Mutating a minibinder against a bacterial UPF0225 protein

The target was the bacterial UPF0225 protein F6R98_18180, possibly just one domain of it. Its binding site spanned strands, helices and loops, mixing aromatic and aliphatic side chains with acidic ones.

Target sequence: MSSSPCPCGSGKKFSDCCGRYLDGGEYADDAERLMRSRYSAYTLRREDYLLATWYVSTRPAALHLEETDIHTRWLGLNVKRYYCNPLQPDRAEVEFVARYKNGGGRAHRLHEISHFVREQDRWFYVDGETDND

Starting minibinder, 84 residues: MDLLKEFKKSFPAELLFLFRLLILASDGDDEKSFKKAFKTFVRILRDSSNDFWKNFSRDEAYKLFKELYKEEKKKLKKKKKKKQ

Predicted structure:
Amino acid sequence: MSSSPCPCGSGKKFSDCCGRYLDGGEYADDAERLMRSRYSAYTLRREDYLLATWYVSTRPAALHLEETDIHTRWLGLNVKRYYCNPLQPDRAEVEFVARYKNGGGRAHRLHEISHFVREQDRWFYVDGETDND
Amino acid sequence: MDLLKEFKKSFPAELLFLFRLLILASDGDDEKSFKKAFKTFVRILRDSSNDFWKNFSRDEAYKLFKELYKEEKKKLKKKKKKKQ
């Protein structure tokens, strides 16, 4: 499905967007691209990619996605802000809202400010703050 | 409860979100679904790199899971007030 729109909502084909990182062996050049690729990984249940892009100090041993989000239907992603202090170029924040349904219920919103660090020219997810729906 | 607060400090936001999904997947308060979700919760705690939670007793895990469940049900009932 190389012609499919990328799940991250960039407007690009998956193969030209998050697929570069998920399937193509490229590393995301900035925290926003990494965050978008991690959202796409959640939609595709690519636990391997999520763990590989998780900073070691906060990385869980496993996510068990086939059991934790079995009924989750992702409805979209809206990146609200990208922030990188020029004096701290190896740290970044991405604020986003993701929408989802769980089972037959109402749509929900996940509003998060995610923190990222760069080590050896690779970006990693560290942690974040959520504003629950 | 101190235990719930310590738990939220110990886990990254994405993992806390997955716990929320797990609880929501126990749809309709069905006993079978609740027990299934609890078993997965225990596995994730014991697979954690955090030593405090790695050896957590099943009874303590159950109490914590119940508290998370109650908290998530309260959030679903609250009228969402979007910051405008």
């Amino acid at each position: 499905m190389s012609s499919s729109p990328c799940p991250c909502g960039s407007g690009k084909k998956f193969s030209d967007c998050c697929g570069r990182y998920l399937d193509g062996g490229e590393y995301a050049d900035d925290a926003e691209r990494l965050m978008r690729s991690r959202y796409s990984a959640y939609t595709l249940r690519r636990e391997d990619y999520l763990l590989a892009t998780w900073y070691v100090s906060t990385r869980p041993a496993a996510l068990h996605l086939e059991e934790t989000d079995i009924h989750t239907r992702w409805l979209g992603l809206n990146v609200k802000r990208y922030y990188c202090n020029p004096l701290q170029p190896d740290r970044a924040e991405v604020e986003f809202v993701a929408r989802y349904k769980n089972g037959g219920g109402r749509a929900h919103r996940l509003h998060e400010i995610s923190h990222f660090v760069r080590e050896q020219d690779r970006w990693f997810y560290v942690d974040g703050e959520t504003d629950n729906d | 409860m101190d235990l719930l607060k310590e738990f939220k400090k110990s886990f990254p936001a994405e993992l806390l979100f997955l716990f929320r999904l797990l609880i929501l997947a126990s749809d309709g308060d069905d006993e079978k679904s609740f027990k299934k979700a609890f078993k997965t919760f225990v596995r994730i705690l014991r697979d954690s790199s955090n030593d405090f939670w790695k050896n957590f007793s099943r009874d303590e895990a159950y109490k914590l899971f119940k508290e998370l469940y109650k908290e998530e049900k309260k959030k679903l009932k609250k009228k969402k007030k979007k910051k405008q």

The structures and outcomes here were all computed, not measured. Each mutant was built on the best design so far, called the reference, and compared with it. Mutated residues always belong to the binder, and the partners named for them belong to the target.

The first mutant changed Asp47 to Lys in the binder's third helix, where the aspartate hydrogen-bonded to the target's His64. Computed binding went down sharply, and no reliable complex emerged. Replacing an acceptor with a long, positive donor probably spoiled the pairing with the histidine.

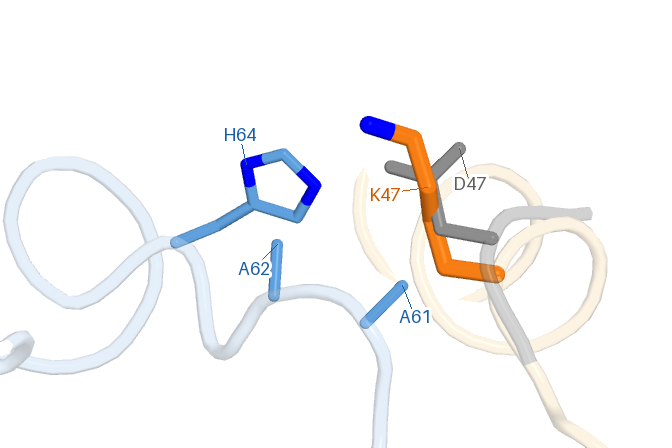
Asp47 to Lys near the target's Ala61, Ala62 and His64, with the old side chain gray, the new one orange and target residues blue. Throughout, dashed lines are the polar contacts of just the one model drawn; the description keeps to bonds found in a majority of the models.

Phe17 to Tyr added a hydroxyl to a second-helix ring that lay against Trp74, Tyr100 and Leu110. This was predicted to diminish binding. Tyrosine kept those neighbours, reached Tyr42 and hydrogen-bonded to Asp69 and Thr72, but the binder's Pro12 and Leu18 lost contacts. Accommodating a polar group in this largely hydrophobic patch may have shifted the helix.

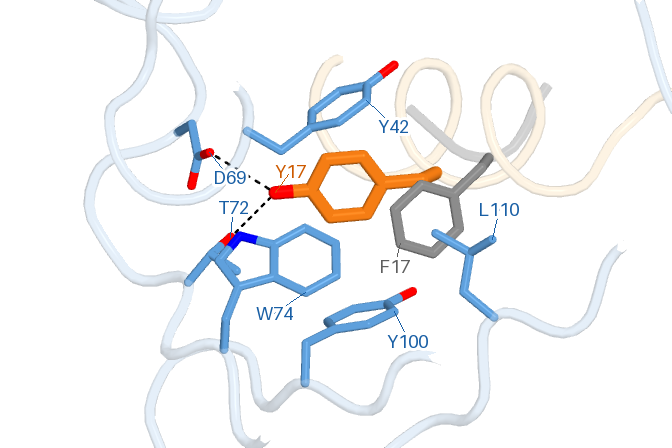
Phe17 to Tyr among the target's Tyr42, Asp69, Thr72, Trp74, Tyr100 and Leu110.

Further along that helix came Leu22 to His. The leucine's backbone hydrogen-bonded to the backbone of Thr68. The predicted effect was strongly negative, leaving no dependable pose. A backbone bond does not explain a side-chain preference, though the polar ring may have disturbed local packing.

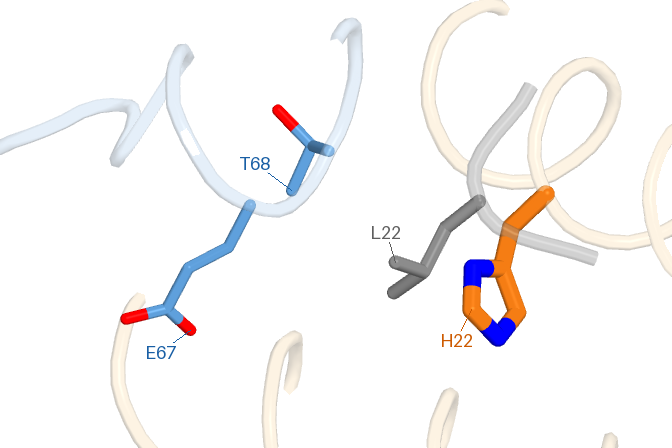
Leu22 to His beside the target's Glu67 and Thr68.

Phe17 to Gln put a flexible amide where the ring met Trp74, Tyr100 and Leu110. The mutation was expected to reduce affinity severely, and the binder could not be placed with confidence. As with tyrosine, polarity seemed unwelcome, and glutamine also gave up the ring's hydrophobic surface.

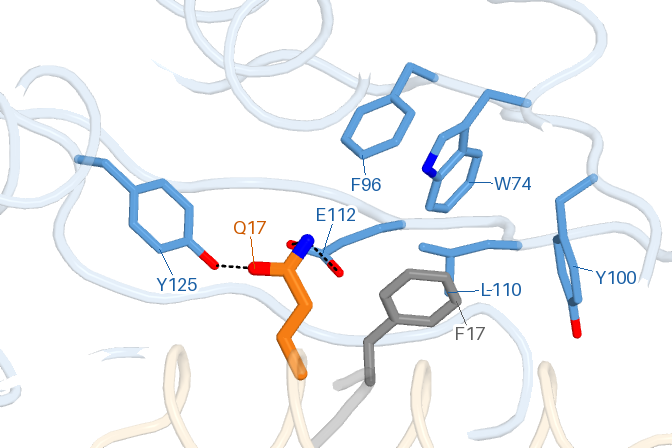
Phe17 to Gln with the target's Trp74, Tyr100, Leu110 and Glu112.

Asp47 to Glu lengthened the acid bonded to His64 by one carbon. Computed binding stayed about level, and the reference was retained. Glutamate preserved the histidine bond and touched Ala61, while the binder's Arg20 lost its bond to Tyr100. Set beside the lysine result, this suggested that acidity mattered more than exact length.

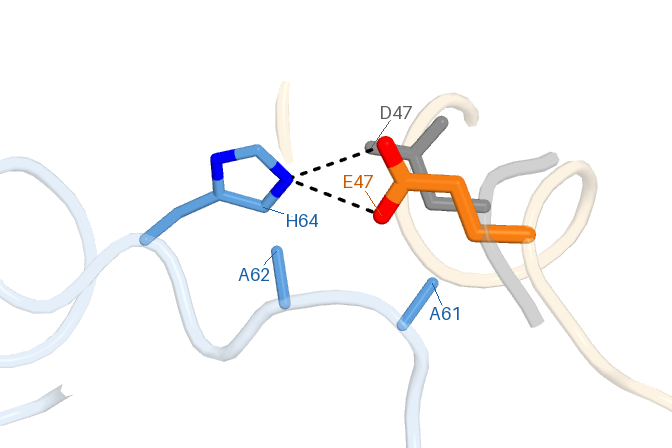
Asp47 to Glu next to the target's Ala61, Ala62 and His64.

Ala13 to Met enlarged a residue at the start of the second helix, which rested against Gly128 and made a backbone hydrogen bond to Asp127. Computed binding went down. Methionine kept both interactions and added Glu112, Glu129 and Thr130, but a long greasy chain probably fitted poorly on this close, polar surface.

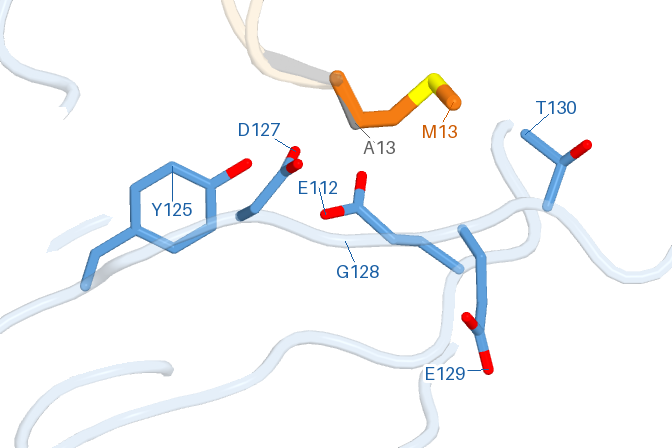
Ala13 to Met with the target's Glu112, Asp127, Gly128, Glu129 and Thr130.

Ala13 to Lys brought a positive charge to the same spot by Asp127 and Gly128. It was predicted to diminish binding greatly, with no credible bound arrangement. Nearby acids might have welcomed lysine, but both substitutions pointed to limited room for a long side chain.

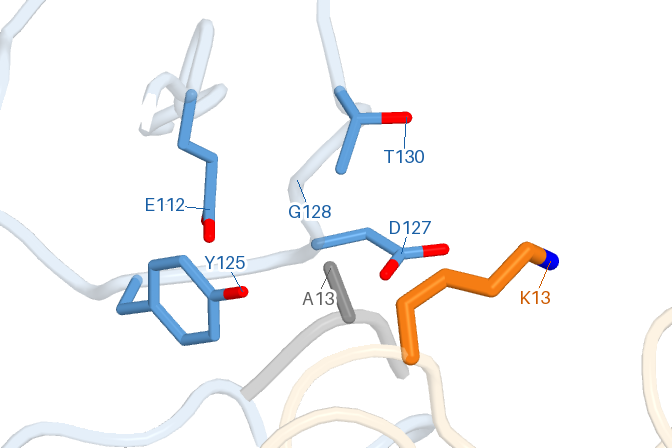
Ala13 to Lys near the target's Glu112, Asp127, Gly128 and Thr130.

Phe17 to Val swapped the ring against Trp74, Tyr100 and Leu110 for a small branched side chain. Expected affinity hardly changed, and phenylalanine stayed. Valine reached only Leu110, while the binder's Ser49 gained contact with Thr58. Across the three substitutions, staying nonpolar appeared more important than being large or aromatic.

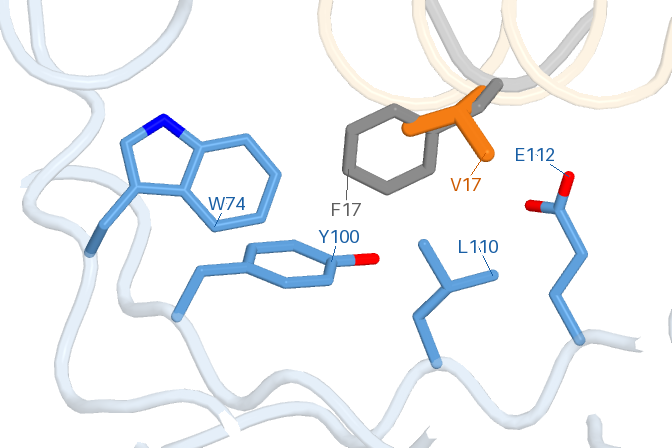
Phe17 to Val facing the target's Trp74, Tyr100, Leu110 and Glu112.

Ala25 to Gln extended a second-helix residue that only grazed His71 and Asn102. The mutation was predicted to boost binding, and this mutant became the reference. Glutamine hydrogen-bonded to the backbone of Glu67, which alanine's methyl group could not do. That bond plausibly outweighed the contacts lost by the binder's Leu18, Arg20 and Ile44.

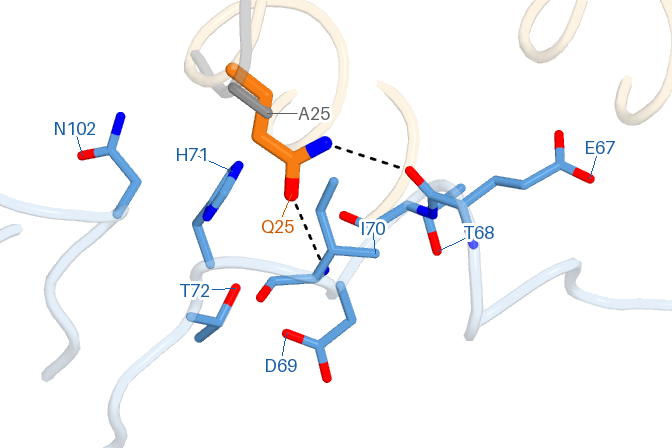
Ala25 to Gln alongside the target's Glu67, Thr68, His71 and Asn102.

With Gln25 carried forward, the next mutant changed Pro12 to Asn. This loop proline, just before the second helix, nestled against Trp54, Thr58, Tyr125 and Asp127. Computed binding fell steeply. Asparagine kept most of those neighbours and bonded to the Thr58 backbone, while the binder's Ser49 lost its bond to the Ser57 backbone. Proline's rigidity and its nonpolar fit against the aromatic rings were probably hard to replace.

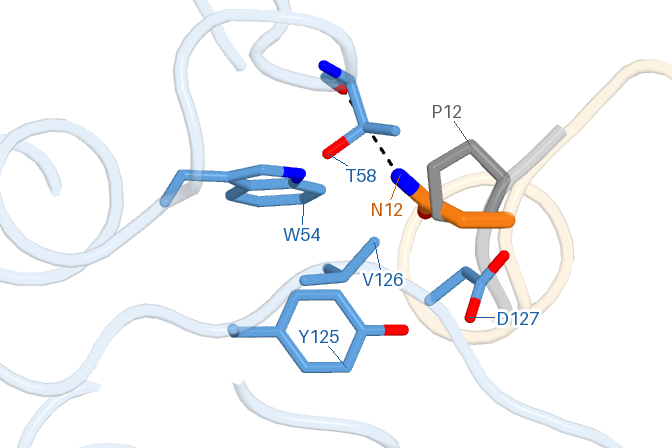
Pro12 to Asn among the target's Trp54, Thr58, Tyr125 and Asp127.

Near the binder's C terminus, Lys83 to Asn removed a positive charge close to the like-charged Arg106. The predicted effect was neutral, so the mutation was not kept. Asparagine made no lasting target contact, and any repulsion at this edge had presumably been minor.

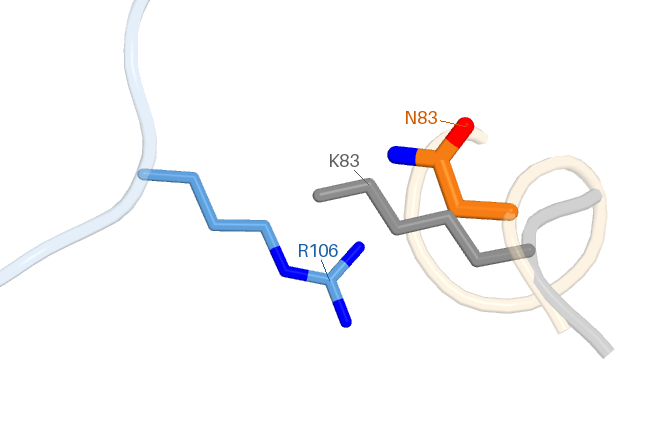
Lys83 to Asn near the target's Arg106.

Leu21 to Lys altered a second-helix residue that leaned on Asp69 and Tyr100. This was expected to reduce affinity. Lysine kept both contacts, formed a salt bridge with Asp69 and hydrogen-bonded to Thr72. Those bonds may not have repaid the cost of taking a charge out of water and losing leucine's hydrophobic fit.

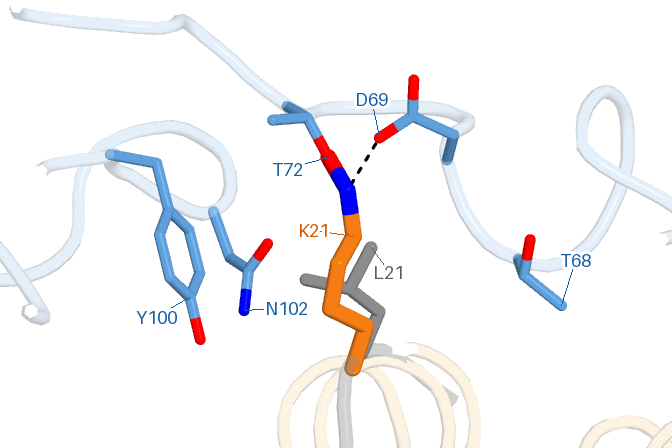
Leu21 to Lys with the target's Asp69, Thr72 and Tyr100.

One helical turn earlier, Leu18 to Lys replaced a side chain tucked against Leu63 and Leu65. The predicted effect was negative. Lysine also formed a salt bridge with Asp69 and touched Tyr42, Leu65 and Thr68, but it left Leu63. Although the binder's Arg20 and Gln25 gained hydrogen bonds, the target's leucines apparently preferred a nonpolar partner.

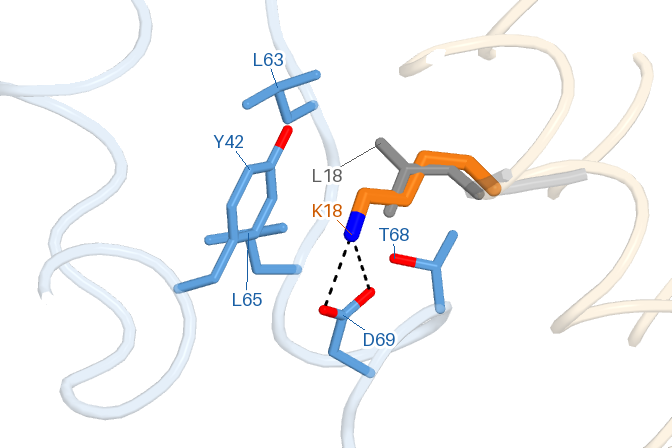
Leu18 to Lys among the target's Tyr42, Leu63, Leu65, Thr68 and Asp69.

Leu21 to Pro returned to the position against Asp69 and Tyr100. Computed binding dropped drastically, and no trustworthy pose was found. Proline lacks the backbone NH that a helix needs, so besides removing leucine's packing it probably distorted the binder's main contact helix.

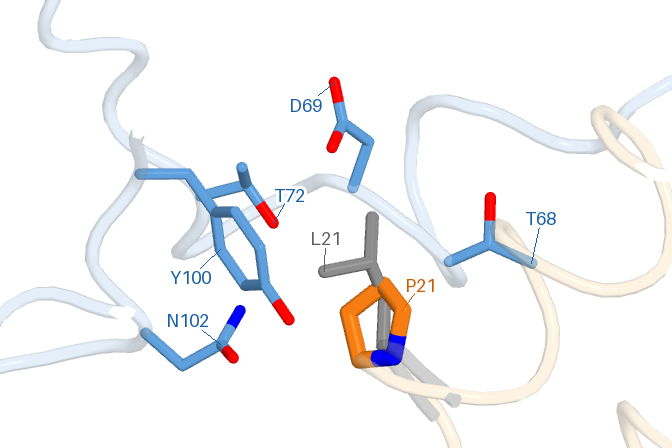
Leu21 to Pro near the target's Thr68, Asp69, Thr72 and Tyr100.

Gln25 to Arg exchanged the amide bonded to the Glu67 backbone for a longer, charged group. The mutation was predicted to diminish binding. Arginine lost that bond and merely brushed Ile70, His71 and Asn102. Like the original alanine, it lacked the backbone link, supporting the idea that glutamine's reach and bonding mattered more than bulk.

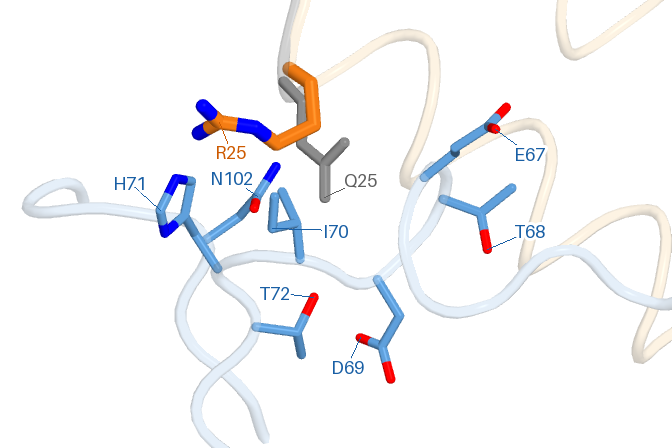
Gln25 to Arg beside the target's Glu67, Ile70, His71 and Asn102.

Next door, Leu24 to Tyr changed a residue that lay against Asn102 and His108 and bonded to Asn102 through its backbone. Computed binding went down. Tyrosine kept both neighbours and added Tyr100, but the backbone bond disappeared. The larger ring may have nudged the helix out of bonding position.

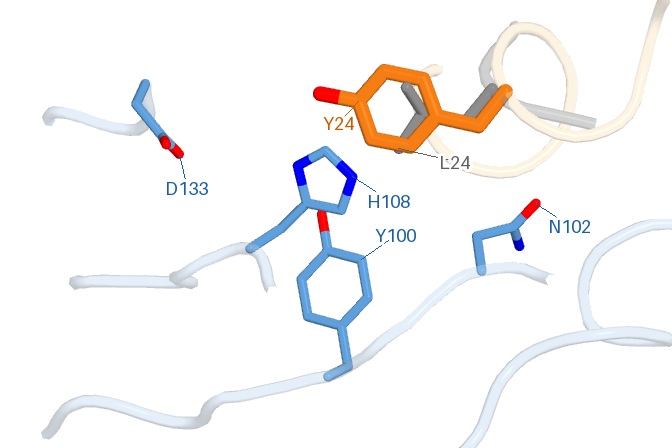
Leu24 to Tyr with the target's Tyr100, Asn102 and His108.

In the third helix, Ile44 to Leu moved the branch point of a side chain that made only glancing contact with Leu63, His64 and Thr68. This was expected to enhance affinity, and the mutant took over as the reference. Leucine settled against all three. The binder's Arg20 also regained its bond to Tyr100, while its Leu15 left Pro60. With size and hydrophobicity unchanged, a better-fitting shape was the likely reason.

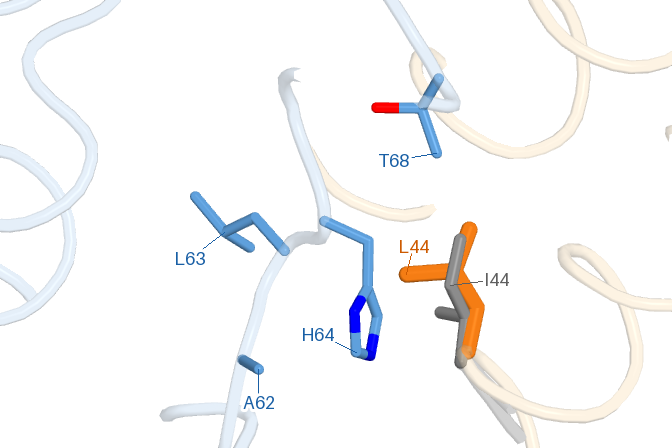
Ile44 to Leu facing the target's Leu63, His64 and Thr68.

On the reference carrying Gln25 and Leu44 came Arg43 to His. The arginine lay along His64 and formed a salt bridge with Glu67. Computed binding was essentially unmoved, and arginine remained. Histidine kept the His64 contact without the salt bridge, and the binder's Arg20, Gln25 and Lys79 each lost an interaction. The bridge thus seemed dispensable, perhaps because water competed for its charges.

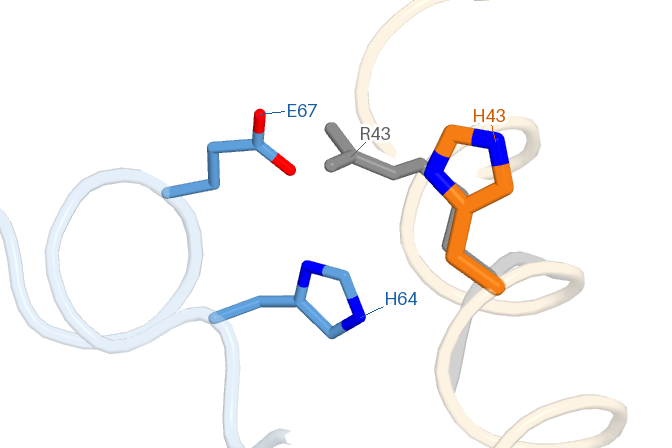
Arg43 to His next to the target's His64 and Glu67.

Ser49 to Pro changed a loop residue after the third helix that touched Thr58 and hydrogen-bonded to the Ser57 backbone. Expected affinity was about the same, so serine stayed. Proline gave up the bond but lay against Thr58, Arg59 and Pro60, apparently an even trade.

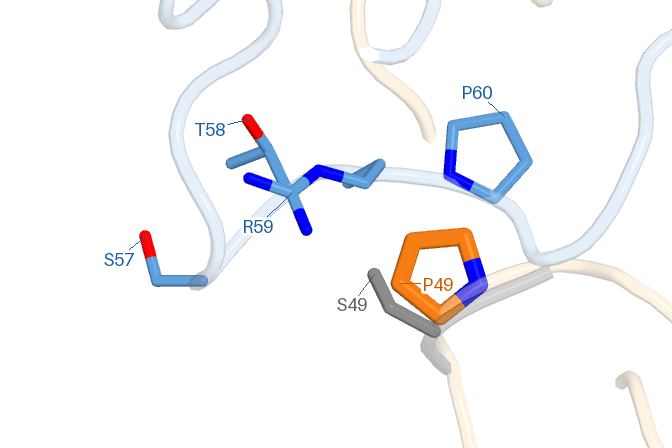
Ser49 to Pro along the target's Ser57, Thr58, Arg59 and Pro60.

The best design overall carried two mutations, Ala25 to Gln and Ile44 to Leu. Its interface was modelled with confidence, and it was predicted to bind far better than the starting design.

Final sequence: MDLLKEFKKSFPAELLFLFRLLILQSDGDDEKSFKKAFKTFVRLLRDSSNDFWKNFSRDEAYKLFKELYKEEKKKLKKKKKKKQ

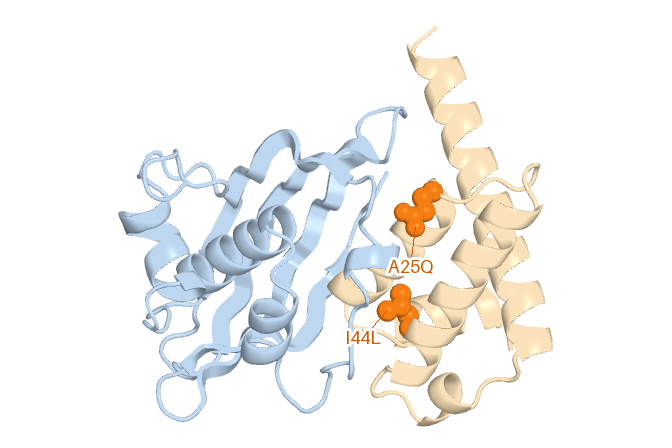
The final complex, with the target pale blue, the binder pale orange and the side chains that differ from the start as orange spheres.

For this target, the predictions favored an unbroken helix with a mostly nonpolar face. They preferred proline at binder position 12 against the target's Trp54 and Tyr125, followed by a small alanine at 13. Position 17 suited phenylalanine or valine near the target's Leu110, while leucine was preferred at 18, 21, 22 and 24. The binder's Glu14 paired with the target's Arg38 and Tyr42, and its Arg20 with Tyr100, though neither was tested by mutation.

Around the target's stretch from Leu63 to Thr68, the predictions favored glutamine at binder position 25 to reach the Glu67 backbone, leucine at 44 for a close fit, and an acid at 47 to meet His64. Positions 43, 49 and 83 tolerated the substitutions tried. The predictions argued against long side chains at 13, polar groups at 12, 17 and 22, tyrosine at 24, proline at 21, and positive charges at 18, 21, 25 and 47. New hydrogen bonds and salt bridges did not raise computed binding when they came at the expense of a well-fitted nonpolar residue.